Designing a nanobody against a lysine-rich toxin surface

A patch of protein surface that is both strongly charged and greasy asks two things of a binder at once. The target here is a RelE/StbE-family mRNA interferase toxin from Candidatus Woykebacteria, and its site joins the two characters: a strand crowded with lysine and arginine runs beside helices that show leucine, isoleucine, valine and tyrosine, with a few acidic residues among them. A binder has to answer the positive charge, cover the greasy part, and fit its own backbone against the strand. Every structure and every binding effect described below is computed; none has been measured.

Target sequence: MKIKRTPKFKRSYKERIAIKPSLVKELEDSLQLFIESPSNPLLKDHPLVEEKFGLRSFSVNQEIRIVYQKTKNGLTLYDIGTHKQVY

The binder is a nanobody, and numbers count straight along each chain rather than following an antibody scheme.

Starting nanobody: QVQLQESGGGLVQAGGSLRLSCAASGGTISTLDMAWFRQAPGKAREFAAGISGKLGLKDYEDSVKGRFTISRDNAKNTMYLQMNSLKPEDTAVYYCAAAKSLPGLGDPEEDEFAYWGKGTQVTVSS

A model of the two together, with the target as the first chain:
């Protein structure tokens, strides 16, 4: 599986996630769950609409979501943050 | 403070194999995101292969995929790069690098790594 990160994801990760070790761990756990079992209902994975058409999101935790795009051989990570920050 | 030491470089004929080692001290390799970068003569240092810390996911530059294998031995606190089917274009100084958070995934950039080894020369003759 190939994972790519956009410049926006890298900025959002640095500003919102990397500053708190518990969020880093939750991101790692949710990525592992997504890779192993993408249909797991805990992820609440779903497509996005309107200006974000073609993207999807899944839960890192109760408040934080990751926005991504499926690619031929993996996924591209577009953004990470709260519902208000990423939608 | 993490310290990294590469070894295993040398001269090899095209089609040959080498295994590079990166011994770590002052940090636990299983929790670090780690990568191999390489710098060919007159070129910028570029990503070759990476492994994410806790996830253990591996990533490779397209030109080395299928020929190079990154791995680690947590008991020896050492990362490896097995290089098979070597080509003259693989000639470079190879550096190991480490970071404390998620640059080992998704096209890692040089400036995302805080700790670097001194490099080991790999020369592939035709």
């Amino acid at each position: 599986m190939k994972i790519k990160r956009t410049p926006k994801f890298k900025r959002s990760y640095k500003e919102r996630i990397a500053i708190k070790p518990s969020l880093v761990k939750e991101l790692e756990d949710s990525l592992q769950l997504f890779i192993e079992s993408p249909s797991n209902p805990l992820l609440k994975d779903h497509p996005l609409v309107e200006e974000k058409f073609g993207l999807r999101s899944f839960s890192v935790n109760q408040e934080i979501r990751i926005v991504y795009q499926k690619t031929k051989n993996g996924l591209t990570l577009y953004d990470i943050g709260t519902h208000k920050q990423v939608y | 403070q993490v310290q990294l030491q590469e070894s295993g470089g040398g001269l090899v004929q095209a089609g040959g194999s080498l295994r590079l080692s990166c011994a770590a001290s002052g940090g636990t390799i299983s929790t670090l995101d780690m990568a191999w970068f390489r710098q060919a003569p007159g070129k910028a240092r570029e990503f070759a292969a990476g492994i994410s810390g806790k996830l253990g996911l591996k990533d490779y530059e397209d030109s080395v995929k299928g020929r190079f294998t990154i791995s680690r031995d947590n008991a020896k606190n050492t990362m490896y790069l097995q290089m098979n089917s070597l080509k003259p274009e693989d000639t470079a100084v190879y550096y190991c690098a480490a970071a404390k958070s998620l640059p080992g995934l998704g096209d890692p950039e040089e400036d995302e790594f805080a700790y670097w080894g001194k490099g080991t020369q790999v020369t592939v003759s035709s």

In the starting model, two binder loops do the work. In CDR2, K54 and L55 lie against the target's E28, L57 covers I35, and D59 pairs with K2. In CDR3, S101 and L102 sit by Y13, L102, L105 and G106 make backbone hydrogen bonds to R5, and G106 also bonds backbone to backbone with I3. E109 and E112 form salt bridges with the target's K10 and R5. This design is the first incumbent.

The first mutant carries G106→I, and it is a poorer predicted binder than the incumbent. G106 sits in CDR3 where the loop's backbone meets the target's I3 and R5. With isoleucine there, the model no longer places the residue with confidence, so no new contacts can be read. A bulky side chain probably crowds a spot where backbone meets backbone. The incumbent stays.

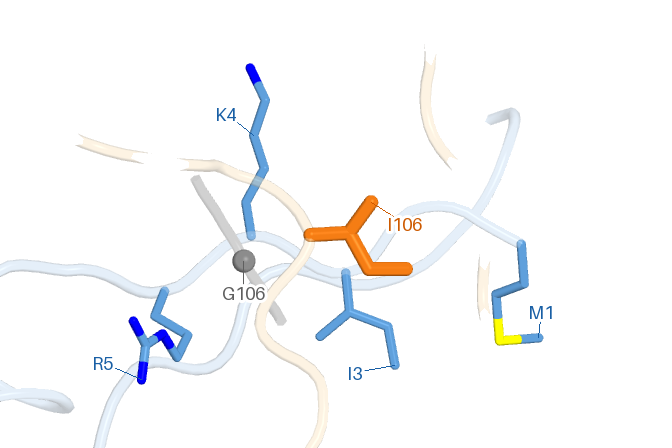
Close-up of G106→I, with the old side chain in gray, the new one in orange and the target's M1, I3, K4 and R5 in blue. The close-ups each come from a single predicted structure, whose polar contacts are dashed; a bond that most other predictions lack is treated as absent in the text.

Next comes L55→H in CDR2, which is predicted to weaken binding. L55 rests on E28 and Q32 of the target's helix, while the position of H55 is too uncertain to interpret. Histidine is more polar than leucine, which may cost some greasy cover. The incumbent is unchanged.

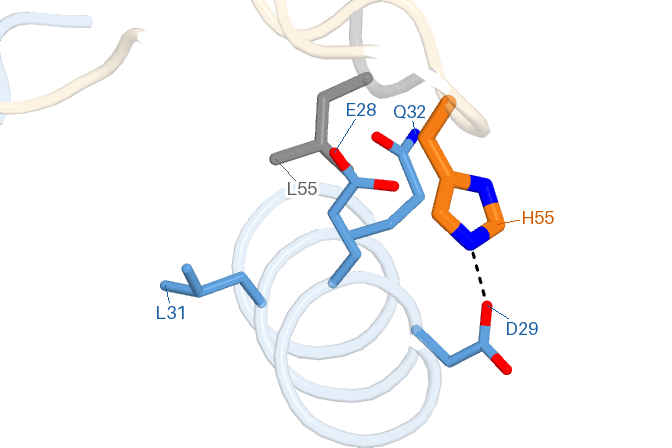
Close-up of L55→H beside the target's E28, D29, L31 and Q32.

A triple mutant combines D59→A, S101→R and D107→E, and it is a much poorer predicted binder. The incumbent's D59 pairs with the target's K2, S101 touches Y13, and D107 only grazes the strand and K10. None of the three replacements is placed reliably. Alanine cannot keep the charge pairing with K2, a plausible part of the loss, but the mutations cannot be separated. The incumbent holds.

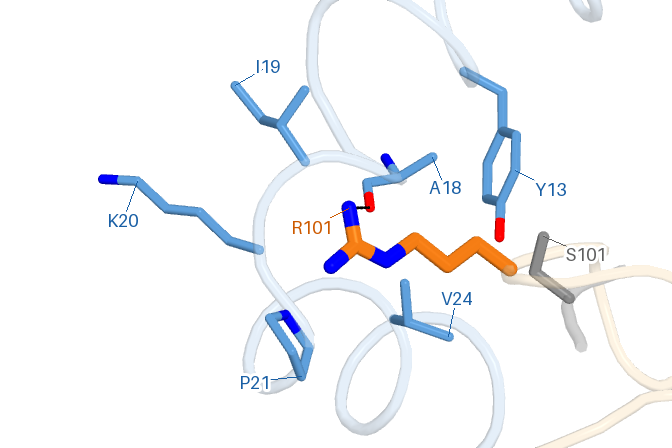
Close-up of S101→R near the target's Y13, A18, I19, K20, P21 and V24.

The mutant with D59→L, L102→R and E112→D is predicted to weaken binding greatly. It gives up D59's charge facing K2, and it swaps L102, which lies on the target's Y13 and L27, for a charged residue. E112, the salt-bridge partner of R5, becomes a shorter acid. The new contacts are unresolved, so blame cannot be shared out, though arginine looks ill suited to a greasy spot near a basic strand. The incumbent remains.

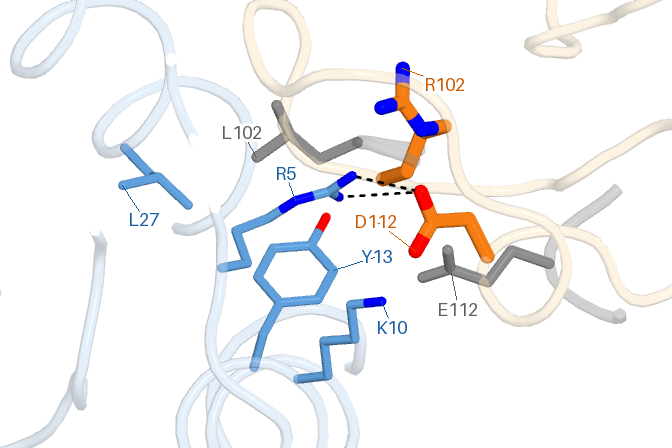
Close-up of L102→R and E112→D around the target's R5, K10, Y13 and L27.

Another CDR3 mutant brings together P103→R, G106→L and E112→D, and binding is again predicted to diminish sharply. P103 makes slight contact with the target's R5, so arginine there sets like charge near like charge. G106 and E112 hold the backbone and salt-bridge contacts already described. The model gives no dependable view of the replacements, and any of them could contribute. The incumbent carries on.

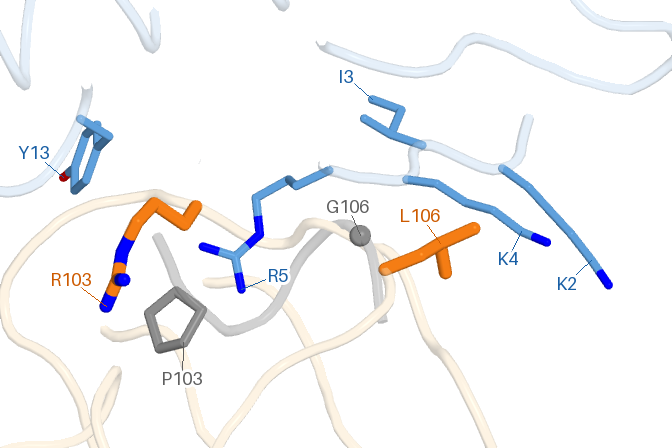
Close-up of G106→L and P103→R near the target's K2, I3, K4, R5 and Y13.

With D107→N alone, the mutant is a better predicted binder. D107 merely brushes I3, K4, R5 and K10 of the target. N107's side chain hydrogen-bonds to the backbone of R5, and its own backbone bonds to K10. P103 gains contact with Y13, while L102 loses its contacts with R5 and Y13. A neutral amide seems to suit this strand edge better than a carboxylate, despite the lysines nearby. This mutant becomes the incumbent.

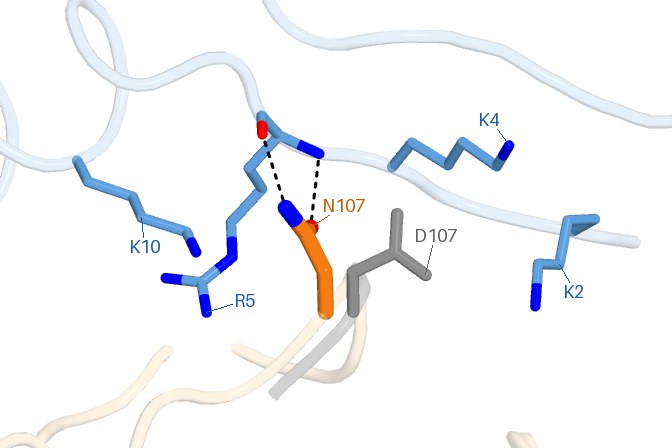
Close-up of D107→N beside the target's K2, K4, R5 and K10.

On that background, L105→Y with E109→Q is predicted to diminish binding severely. L105 has only light contact with the target's R5, whereas E109 forms a salt bridge with K10. Glutamine has no charge to offer that lysine, which may explain part of the drop, but tyrosine's share is unknown and neither new residue is confidently placed. The incumbent stays.

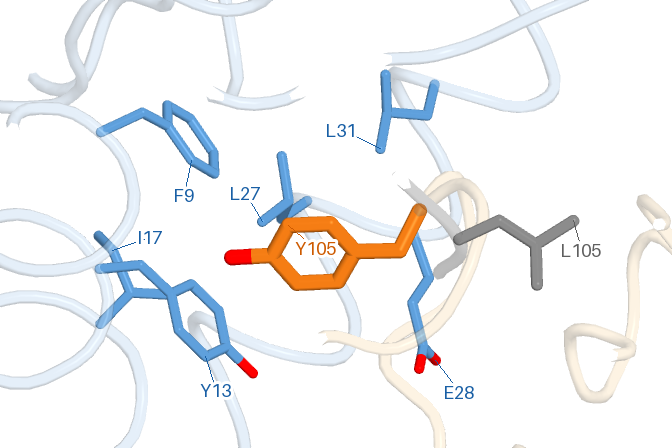
Close-up of L105→Y, laid onto the earlier design's pose, with the target's F9, Y13, I17, L27, E28 and L31.

The mutant with I29→V, L105→V and N107→D is a poorer predicted binder. Residue 29, in CDR1, has no steady target contact in either form. V105 gains a backbone hydrogen bond to R5, but D107 loses the side-chain bond to R5's backbone and keeps only its backbone bond to K10. Contact with Y13 passes from P103 to L102. The lost bond may matter, though three mutations arrive together. No change of incumbent.

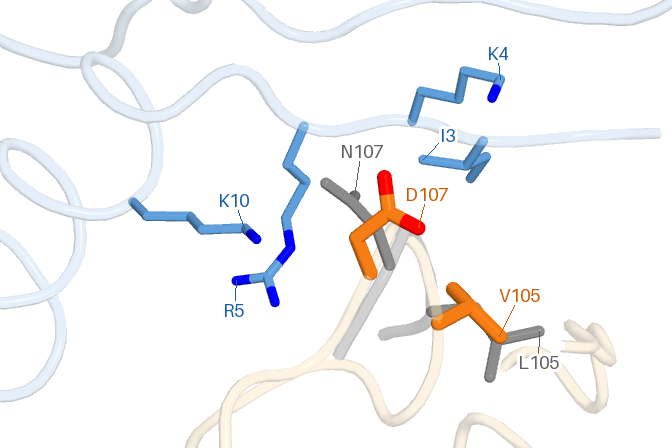
Close-up of N107→D and L105→V near the target's I3, K4, R5 and K10.

K54→R, S101→P and P103→V together are predicted to strengthen binding. K54 rests on the target's E28 but sits near K25, a like charge; R54 keeps the contact and adds a salt bridge with E28. P101 retains the backbone bond to Y13 and also touches V24, while V103 still covers Y13 and L27. L57 regains contact with I35, and E112 pairs with K10. Better charge pairing and more greasy contact fit the gain, but no single mutation can claim it. This triple mutant is the new incumbent.

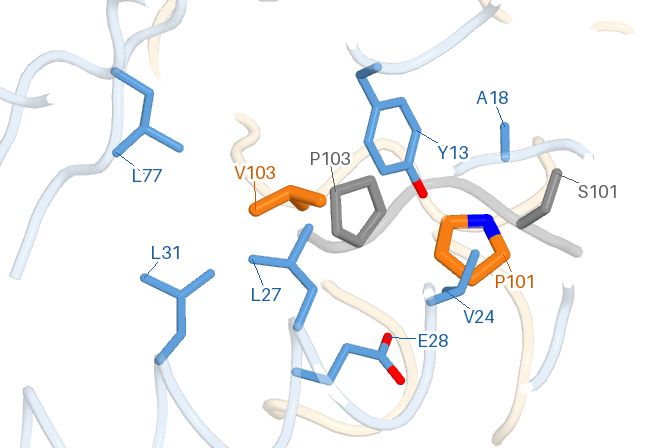
Close-up of P103→V and S101→P against the target's Y13, A18, V24, L27, E28, L31 and L77.

N107→L, tried alone, makes a far poorer predicted binder. N107 now touches K4, bonds through its side chain to R5's backbone, and bonds through its own backbone to K10. Leucine's side chain cannot form hydrogen bonds, which likely explains much of the loss, although its pose is unclear. The incumbent is kept.

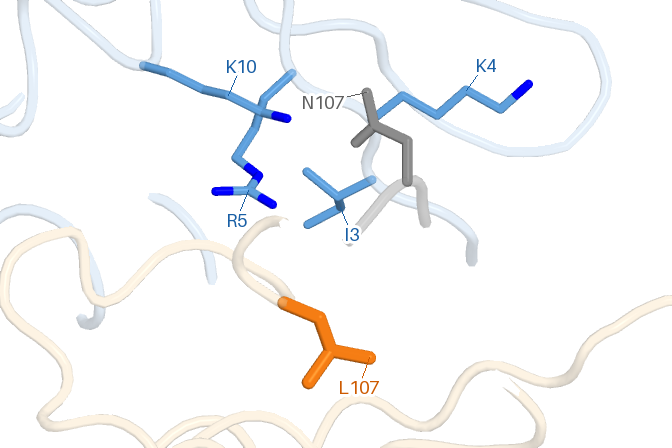
Close-up of N107→L, laid onto the earlier design's pose, with the target's I3, K4, R5 and K10.

The pair R54→N and G106→S is predicted to weaken binding. N54 still touches and hydrogen-bonds to the target's E28, but the salt bridge is gone. S106 exchanges the backbone-to-backbone bond with I3 for side-chain bonds to the backbone of I3 and K4. V103 gains contact with L31 as L57 loses I35. The missing charge pair is a reasonable suspect, not a proven one. The incumbent persists.

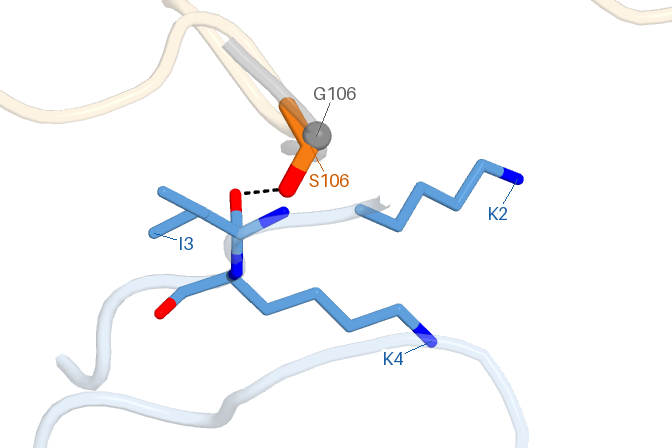
Close-up of G106→S beside the target's K2, I3 and K4.

N107→D, now by itself, is a poorer predicted binder. The aspartate keeps the backbone bond to K10 but drops both the side-chain bond to R5's backbone and the contact with K4. L105 gains a backbone bond to R5, and E112 loses its salt bridge with K10. As before, the neutral amide appears to fit better than the acid. The incumbent stands.

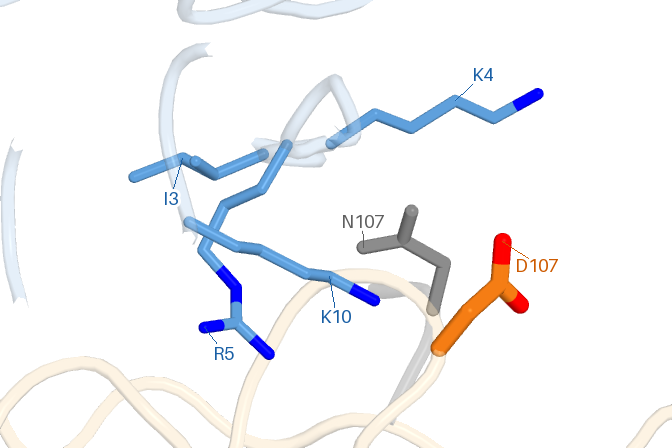
Close-up of N107→D near the target's I3, K4, R5 and K10.

Combining P101→S, G104→Q and N107→L is predicted to diminish binding heavily. P101 touches the target's V24, G104 makes a backbone bond to R5, and N107 holds the strand. The new poses are not trustworthy, but N107→L was just as damaging in kind when alone, so it probably contributes here; the other two remain unjudged. The incumbent does not change.

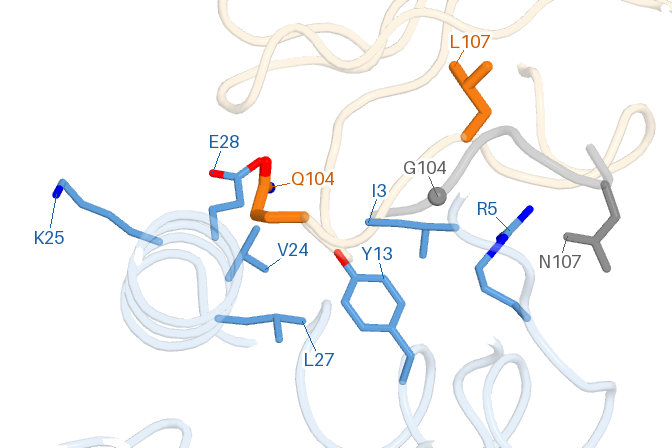
Close-up of N107→L and G104→Q, laid onto the earlier design's pose, with the target's I3, R5, Y13, V24, K25, L27 and E28.

In CDR2, S52→T with D59→E gives a better predicted binder. Residue 52 has no steady target contact before or after. D59 forms a salt bridge with K2; E59 instead lies along K2 and hydrogen-bonds through its side chain to I3's backbone. The longer acid may reach the strand better while keeping negative charge near K2, though threonine's effect is not isolated. This mutant takes over as incumbent.

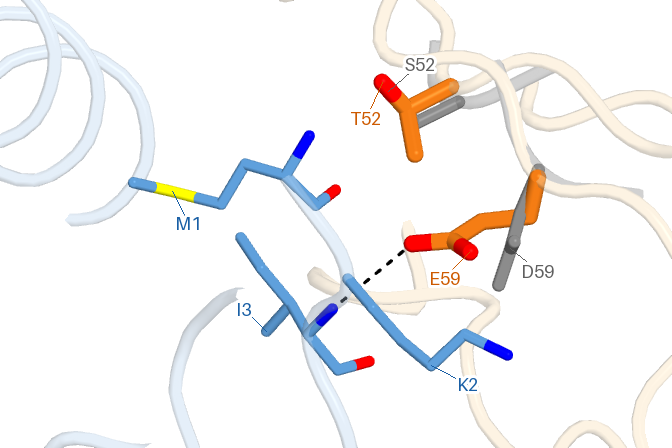
Close-up of D59→E and S52→T beside the target's M1, K2 and I3.

The mutant with G104→N, G106→A and E109→L is predicted to bind far more weakly. Both glycines make backbone bonds to the target's strand, G104 to R5 and G106 to I3, while E109 has only faint contact with K10. The replacements are not confidently placed. Added side chains may disturb the close backbone fit, and leucine gives up a negative charge near lysine, but the causes cannot be untangled. The incumbent remains.

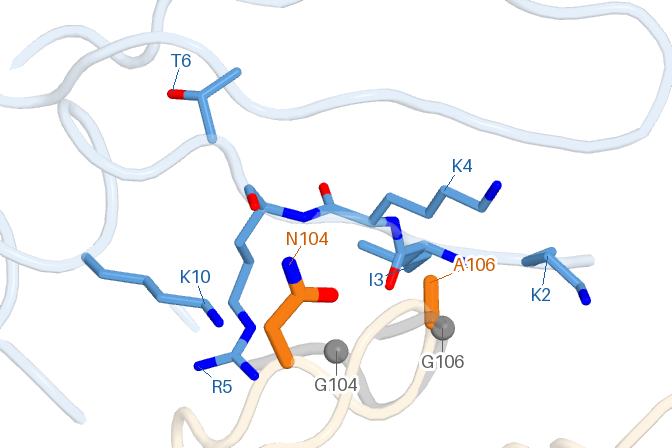
Close-up of G104→N and G106→A, laid onto the earlier design's pose, with the target's K2, I3, K4, R5, T6 and K10.

L57→S, L105→D and G106→I together produce a much poorer predicted binder. L57 covers the target's I3 and I35, L105 grazes I3, and G106 bonds to I3's backbone. Serine offers little greasy cover, and isoleucine at 106 is already unfavorable alone; the part played by L105→D is unclear, as are all three new poses. The incumbent is retained.

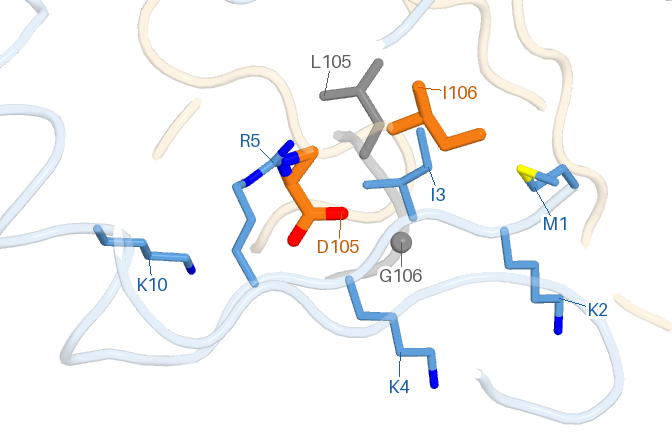
Close-up of L105→D and G106→I around the target's M1, K2, I3, K4, R5 and K10.

The overall best is therefore the mutant that brought in S52→T and D59→E, on top of D107→N, K54→R, S101→P and P103→V. It is predicted to bind far better than the starting nanobody, with a confidently modelled interface.

Final nanobody: QVQLQESGGGLVQAGGSLRLSCAASGGTISTLDMAWFRQAPGKAREFAAGITGRLGLKEYEDSVKGRFTISRDNAKNTMYLQMNSLKPEDTAVYYCAAAKPLVGLGNPEEDEFAYWGKGTQVTVSS

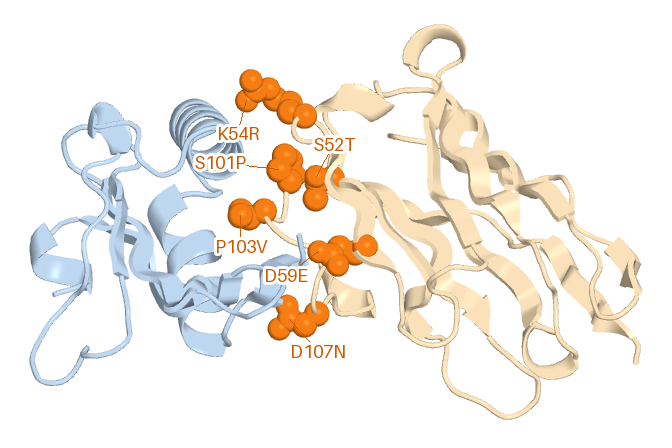
The whole final complex, with the target in pale blue, the binder in pale orange and the side chains that differ from the start as orange spheres.

What does this target want from a binder? At position 107, the predictions favor asparagine, whose side chain bonds to R5's backbone; aspartate is weaker and leucine much worse, each shown alone. Position 106 favors glycine against I3: isoleucine alone hurts, and serine, alanine and leucine appear only in losing combinations. G104 also seems best left alone, with the same doubt.

Acids suit the basic strand. Glutamate at 59 serves K2 and I3, and E112 pairs with R5 and K10, so shortening or neutralizing these looks risky, although those changes were never tested singly. At 54, arginine answers E28 and D29, despite nearby K25. Greasy side chains belong at 55 and 57, over L31 and I35, and at 103, over F9, Y13 and L27, while P101 adds contact with V24. Of these, only the loss at 55 was isolated. The predictions advise against bulk where backbones meet, extra positive charge beside the strand, and polar replacements on the greasy face.